# Fitting a nanobody to a TonB C-terminal domain-containing protein

The starting design is a nanobody that lays its CDR3 loop along a strand of the target, with CDR1 and CDR2 touching nearby. The target is a TonB C-terminal domain-containing protein from unclassified Elusimicrobiota, possibly just one domain of it.

Target sequence: MGNRRILKRVSPVSPDWVATRSLDLTVTVRFQVLPDGRVKPGAVIQKTSGFPDIDTRAIKALSQWRFQPVEAKAGAAEVWGRVTFRFTS

Starting nanobody: QVQLVESGGGLVQAGGSLRLSCAASGRTSRLLSMGWFRQAPGKEREIVGAIGLLDGSRYYADSVRGRVTISRDYAQNTVYLQMNSLKPEDTAVYYCAASPWELVDGYYSADSYDYWGQGTQVTVSS

This is the structural model for those sequences.
């Protein structure tokens, strides 16, 4: 993952109740990127926000990210990335 | 909308030190990462260092490792770049950048940052 450029980034949509309740939530997701630049299905919640809806929104946003394509090489497709998203008012 | 304003640039002799500041304003509560980049004439913008705003983790590019330190002041929403033992090769426009997410596996390219300052010139004379 290290030097691959990010071609498309999507922020999670924060639900209104996060702001209404004055919450400050984070969720950390582990993921892999396919050689064609798509996020591989099966991303894993490493640190939950404590709310399944928030965690799902983070995975949904991450699934829409696009990375610079690379030639497929042994070992490269198994590198895991990690991203933290923050939901606040 | 996040606004970033760099300051502290200037002319310094080789071997000297400078401290750059980056003041963040606006909707800064969503930020998770800040970084310093530089661009010398005719070169691409390159990372100098970055800080994770949740855990305070820091990254420094090899070209500056051991000579720079990133620190922050939470009360003033300000991040600093202390540069020591400056060399003529450090001459560049220095940019502050910020992102609402943090990638911890080495995604320190300019494409990882959404918000940018206007830059501050650092010139190191021989």
């Amino acid at each position: 993952m290290g030097n691959r450029r990010i071609l498309k980034r999507v922020s999670p949509v924060s639900p209104d109740w996060v702001a209404t309740r004055s919450l400050d939530l984070t969720v950390t997701v582990r993921f892999q990127v396919l050689p064609d630049g798509r996020v591989k299905p099966g991303a894993v919640i490493q640190k939950t926000s404590g709310f399944p809806d928030i965690d799902t929104r983070a995975i949904k946003a991450l699934s829409q990210w696009r990375f610079q394509p690379v030639e497929a090489k042994a070992g490269a497709a198994e590198v895991w990335g990690r991203v933290t998203f923050r939901f606040t008012s | 909308q996040v606004q970033l304003v760099e300051s502290g640039g200037g002319l310094v002799q080789a071997g000297g030190s400078l401290r750059l500041s980056c003041a963040a304003s606006g909707r800064t509560s969503r930020l998770l990462s800040m970084g310093w980049f530089r661009q010398a004439p005719g070169k691409e913008r390159e990372i100098v260092g970055a800080i994770g705003l949740l855990d305070g983790s820091r990254y420094y590019a090899d070209s500056v490792r051991g000579r720079v330190t990133i620190s922050r002041d939470y009360a003033q929403n300000t991040v600093y770049l202390q540069m020591n033992s400056l060399k003529p090769e450090d001459t560049a426009v220095y940019y502050c950048a910020a992102s609402p997410w943090e990638l911890v596996d080495g995604y320190y390219s300019a494409d990882s940052y959404d918000y940018w300052g206007q830059g501050t010139q650092v010139t190191v004379s021989s």

Numbering is sequential along each chain, with no antibody scheme. Binder E102 and V104 pair backbones with target T84 and R82, while binder W101, L103 and Y107 cover a patch including target F31, W65 and F67. Binder D111 and D114 form salt bridges with target R5 and R9.

All structures and outcomes here are computed, with binding judged by a model's score for the interface rather than measured. Each mutant is made from the parent, the best design so far.

## 1. L32->D/V104->I

What happens with L32->D/V104->I? Predicted affinity is lower. In the parent, CDR1's L32 rests on target T84, F85 and R86, and binder V104 lies against target R82. The mutant cannot be placed reliably. Burying a charge at 32 may be costly, but either swap could be responsible.

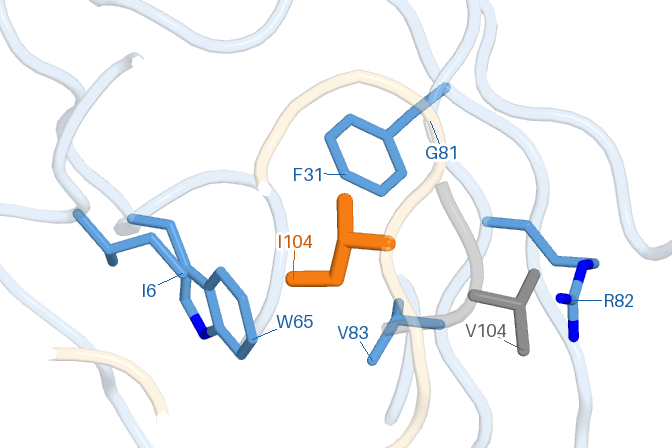
V104->I is shown with the old side chain gray, the new one orange, and target residues including R82 and V83 blue. Here and below, any dashes link polar atoms that lie close in one sampled model; only those that persist from model to model count as bonds in the text.

## 2. L31->E/W101->Q

How does L31->E/W101->Q fare? It is inferior by the score, with no dependable pose. Binder L31 only grazes target R86, whereas binder W101 lies against target R9 and W65, so trading that large ring for a polar amide is the likelier cost.

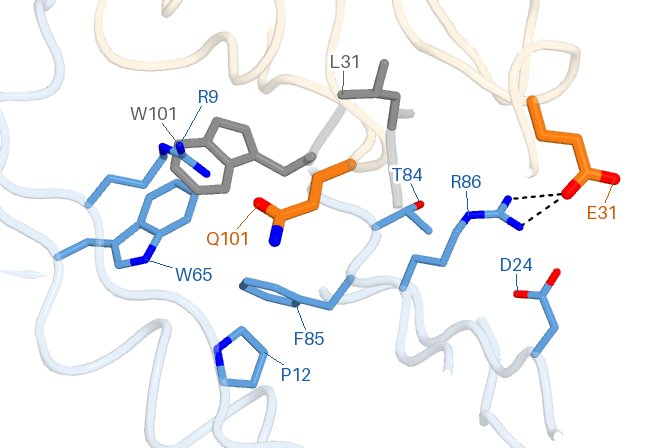
W101->Q/L31->E appears with target R9, W65 and R86.

## 3. L31->I/D111->L

Does L31->I/D111->L make a difference? Predicted affinity is about level, and the parent stays. Binder I31 still brushes target R86. Binder L111 gives up the salt bridge to target R5, but meets target L7 and keeps its backbone hydrogen bond to target R9. Gains elsewhere, including a bond from binder S109 to target I6, may offset the loss.

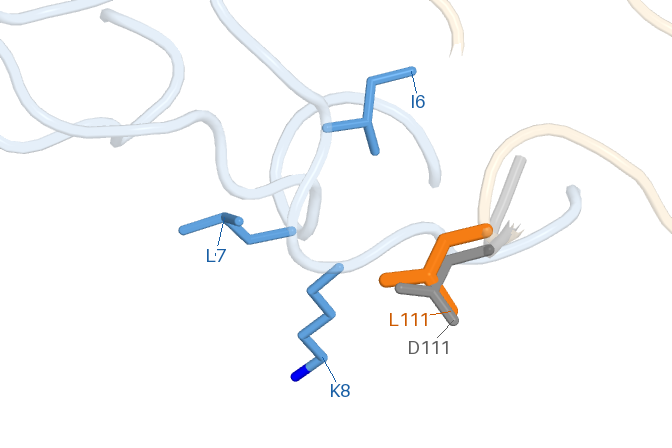
D111->L is drawn near target I6, L7 and K8, with the old binder laid onto the new pose.

## 4. W101->G/E102->D

What about the neighboring CDR3 swaps W101->G/E102->D? This mutant is inferior by the score and finds no convincing fit. Glycine removes the side chain that meets target R9 and W65, and may loosen the loop. Binder E102 holds target T84 through its backbone, which aspartate could also do, so suspicion falls mainly on glycine.

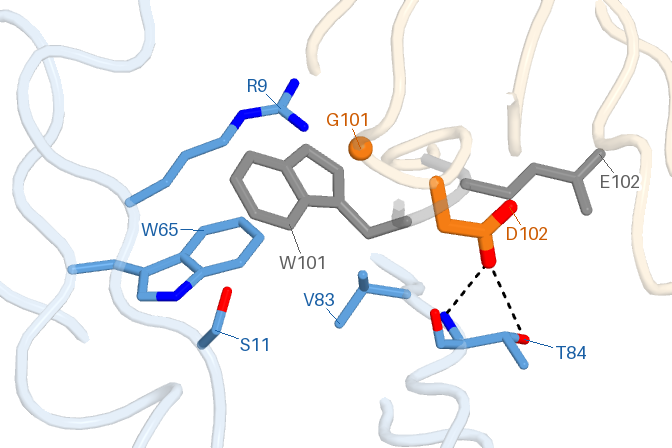
W101->G/E102->D is shown beside target R9, W65 and T84.

## 5. L54->H/P100->D

Where does L54->H/P100->D lead? By the score it roughly ties with the parent, which is kept. In CDR2, H54 only skims target T26, where leucine sits snugly. Binder position 100 has marginal contact with target R86 either way. Neither site seems to carry much of the interface.

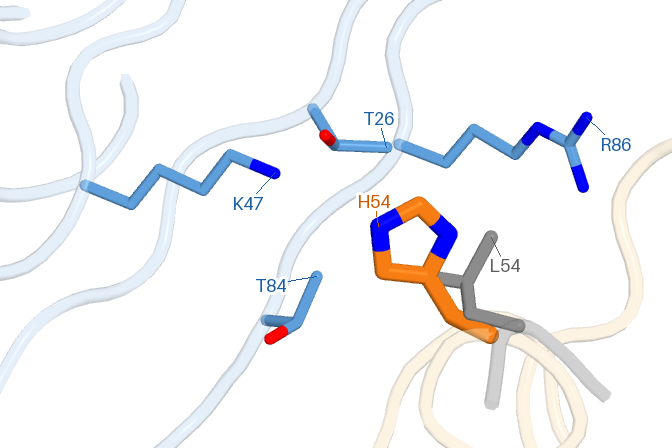
L54->H appears with target T26, K47, T84 and R86.

## 6. V104->T/S109->T

What do two threonines, V104->T/S109->T, do in CDR3? Predicted affinity is higher, and this mutant becomes the parent. Binder T104 keeps the backbone bond to target R82 but loses valine's packing. Binder T109 settles against target N3 and R5, where serine has no lasting contact. Its extra methyl group may help, though neither swap is tested alone.

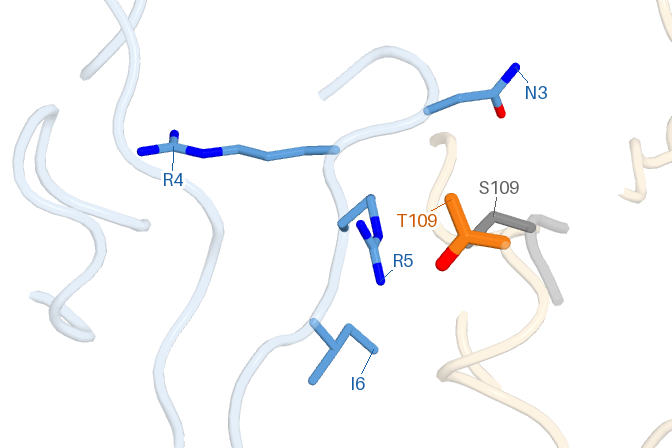
S109->T is drawn beside target N3, R4, R5 and I6.

## 7. S99->D/G106->F

How does S99->D/G106->F compare? It is far inferior by the score, and its placement is uncertain. Binder S99 hardly reaches target R9, but binder G106 pairs backbones with target N3. Glycine allows tight turns in little space, so a bulky ring may distort the loop; the new charge at 99 could also contribute.

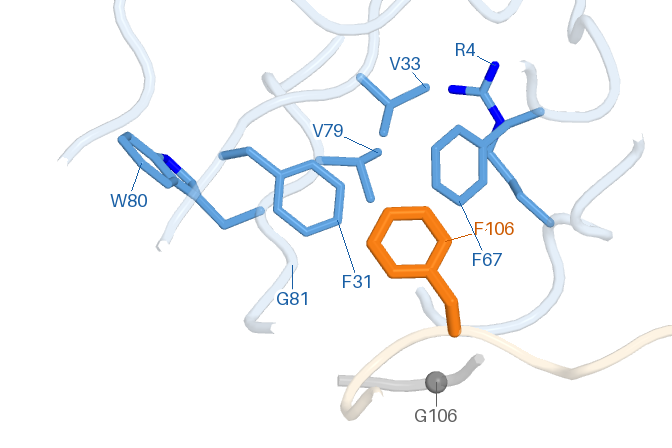
G106->F is shown with target R4, F67 and W80.

## 8. W101->I/Y107->F

What follows from W101->I/Y107->F? Predicted affinity is much higher, and both swaps carry forward. Binder I101 keeps target R9, W65 and F85 as partners and exchanges target S11 for V83. Binder F107 stays on target F67 and leaves target M1 and F31 for V33, V79, W80 and G81. Without its hydroxyl, the ring may suit this greasy patch better, though the credit cannot be divided.

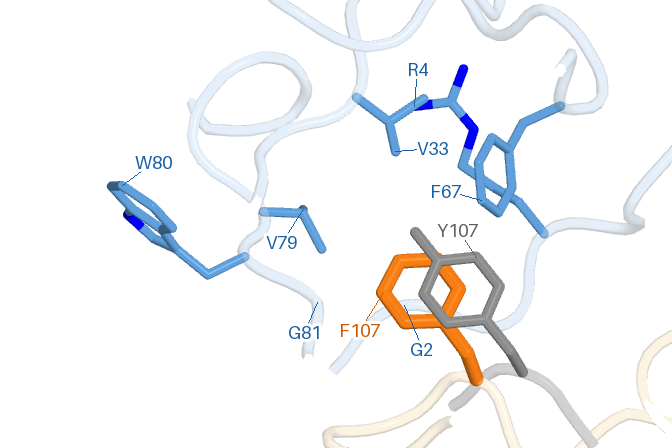
Y107->F appears among target V33, F67, V79, W80 and G81.

## 9. R30->Q/T104->Y

Which way does R30->Q/T104->Y move the design? The mutant is far inferior by the score. In CDR1, Q30 loses arginine's contacts with target T88 and S89. Binder Y104 keeps the backbone pairing but drops threonine's additional hydrogen bond to target R82. Its new contacts with target V83 and T84 apparently do not compensate.

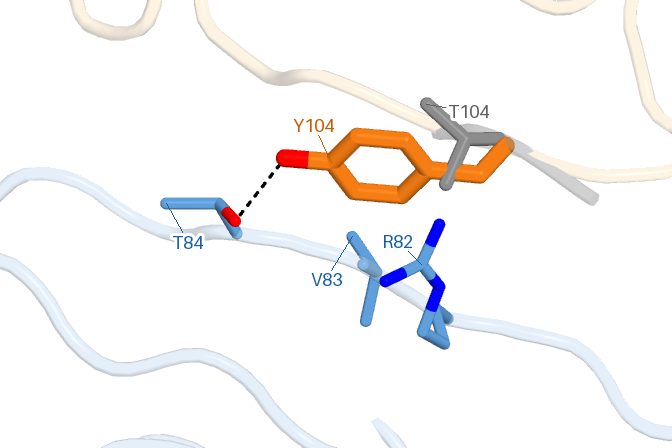
T104->Y is drawn against target R82, V83 and T84.

## 10. S99->G/I101->L

What is the effect of S99->G/I101->L? Predicted affinity is much lower. Binder L101 touches the same residues as isoleucine, and G99 loses only a faint contact with target R9. However, binder L103 lets go of target F31 and W65. Different branching at 101, or added flexibility at 99, may shift the loop.

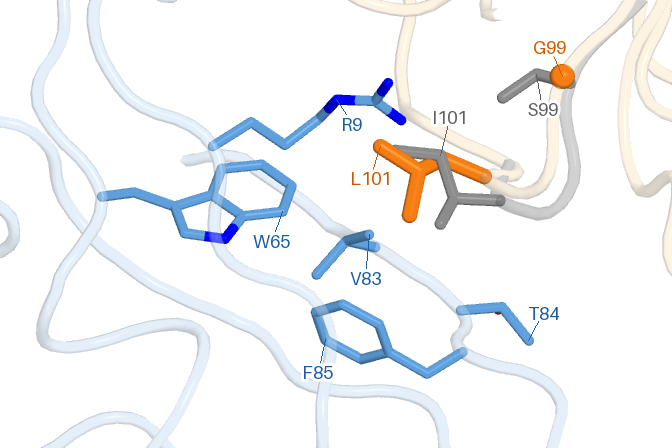
I101->L/S99->G is shown with target R9, W65, V83 and F85.

## 11. I101->F/T104->V

And I101->F/T104->V? By the score, it is far inferior to the parent. Binder F101 reaches target S11 but leaves target R9 and V83, perhaps because a flat ring fits differently from a branched chain. Binder V104 leans on target R82 but has no hydroxyl for the additional hydrogen bond.

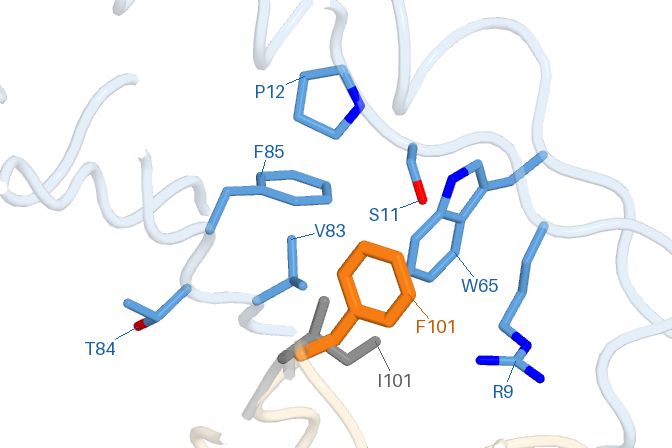
I101->F appears beside target S11, W65, V83 and F85.

## 12. F107->Q/D111->R

How does the design take F107->Q/D111->R? Its predicted affinity is far lower, and no trustworthy pose emerges. Polar glutamine replaces the ring that sits against target V33, F67 and V79. Arginine reverses the charge that pairs with target R5, inviting repulsion. Either could explain the result.

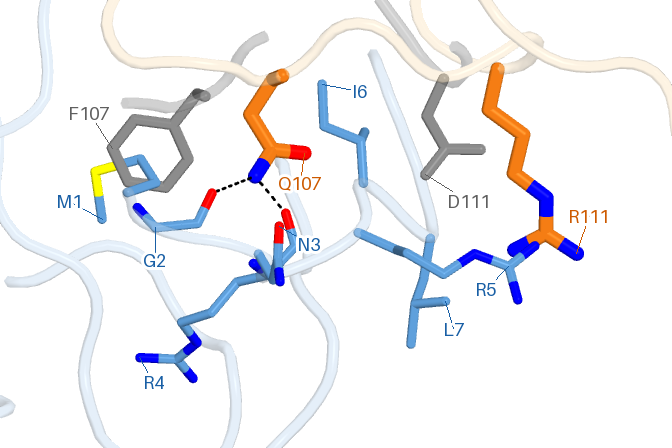
F107->Q/D111->R is drawn with target residues M1 through L7.

## 13. F107->L/Y113->Q

What does F107->L/Y113->Q bring? This mutant is far inferior by the score and has no settled position on the target. Leucine is hydrophobic but may be too small for the patch around target F67. Binder Y113 scarcely meets target R9, though it could support the loop's shape.

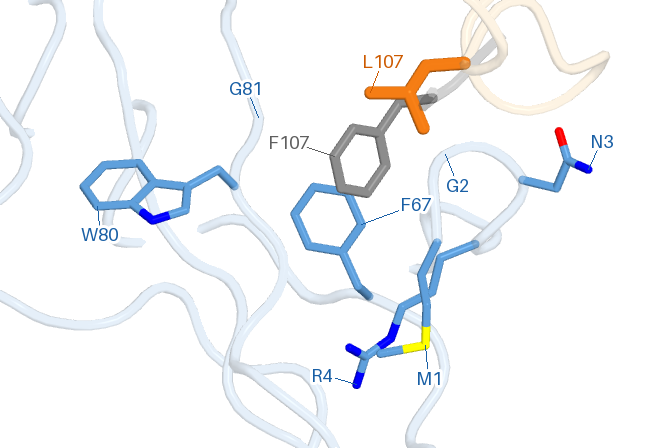
F107->L is shown near target R4, F67, W80 and G81.

## 14. E102->D/S112->A

What comes of E102->D/S112->A? The mutant is superior by the score and takes over as parent. Binder positions 102 and 112 keep their backbone bonds to target T84 and R9, so the contacts do not explain the gain. Aspartate's acceptance here adds to the suspicion of W101->G in mutant 4.

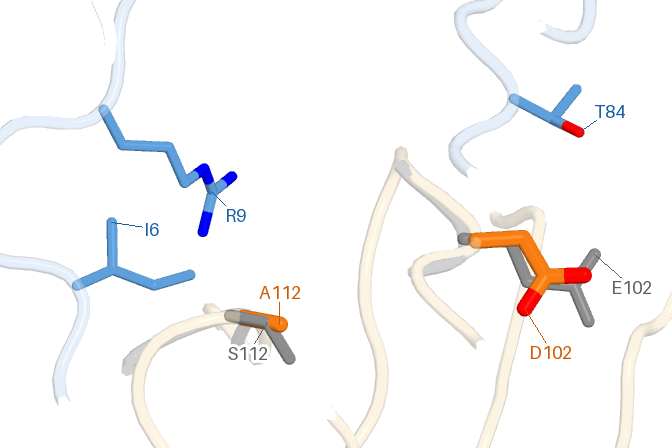
E102->D/S112->A appears with target I6, R9 and T84.

## 15. D102->T/D114->G

How does D102->T/D114->G turn out? Predicted affinity is much lower. Binder T102 still pairs with target T84, but G114 cannot form the salt bridge to target R9, and binder I101 also loses that arginine. A weaker hold on target R9 is the likely cause, though not an isolated one.

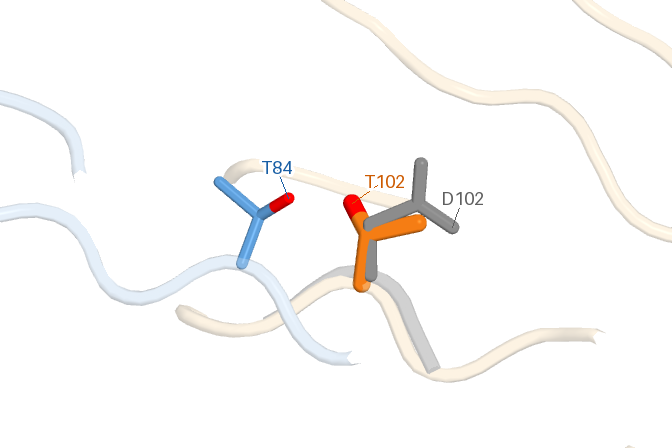
D102->T is drawn beside target T84.

## 16. I101->L/T104->F

Where does I101->L/T104->F stand? It is far inferior by the score. Binder F104 rests on target R82 and keeps the backbone pairing, but loses threonine's other hydrogen bonds. Binder L101 retains isoleucine's partners, yet binder L103 parts from target F31, as in mutant 10, hinting that branching at 101 matters.

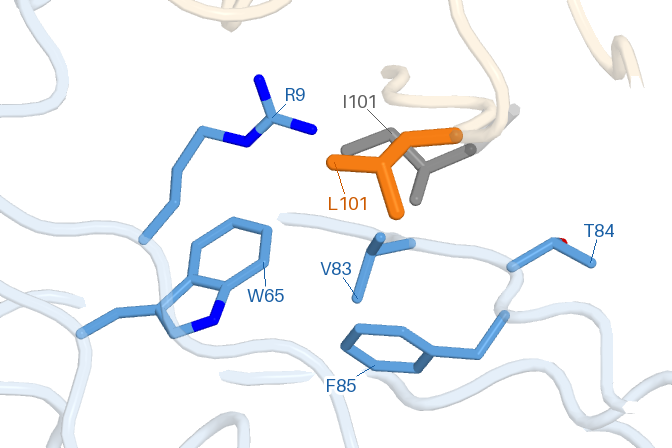
I101->L is shown among target R9, W65, V83 and F85.

## What this target wants

The best design is mutant 14, with predicted affinity far higher than the start's and a confidently modelled interface. It carries W101->I/E102->D/V104->T/Y107->F/S109->T/S112->A.

Final nanobody: QVQLVESGGGLVQAGGSLRLSCAASGRTSRLLSMGWFRQAPGKEREIVGAIGLLDGSRYYADSVRGRVTISRDYAQNTVYLQMNSLKPEDTAVYYCAASPIDLTDGFYTADAYDYWGQGTQVTVSS

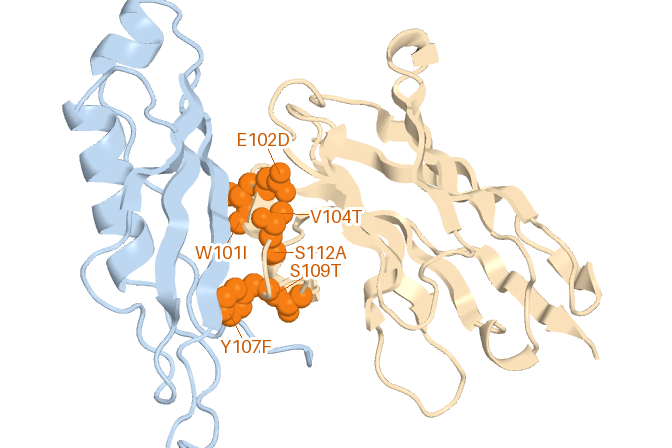
The whole final complex shows the target pale blue, the binder pale orange, and side chains that differ from the start as orange spheres.

The predictions favor a CDR3 that pairs its backbone with target R82 and T84, using aspartate at 102 and a small hydrogen-bonding threonine at 104. They favor hydrophobic side chains of particular shapes: binder I101 and L103 against target W65 and V83, and binder F107 against target V33 and F67. Binder acids D105, D111 and D114 meet the target's arginines, while binder R30, L32 and T109 extend the contact surface.

Because swaps come in pairs, single-position lessons remain inferences. The predictions argue against glutamine, glycine, leucine or rings at binder 101, rings at 104 or 106, losing the ring at 107, and removing the acid at 114. Binder 111 appears to tolerate leucine, but a positive charge there looks risky.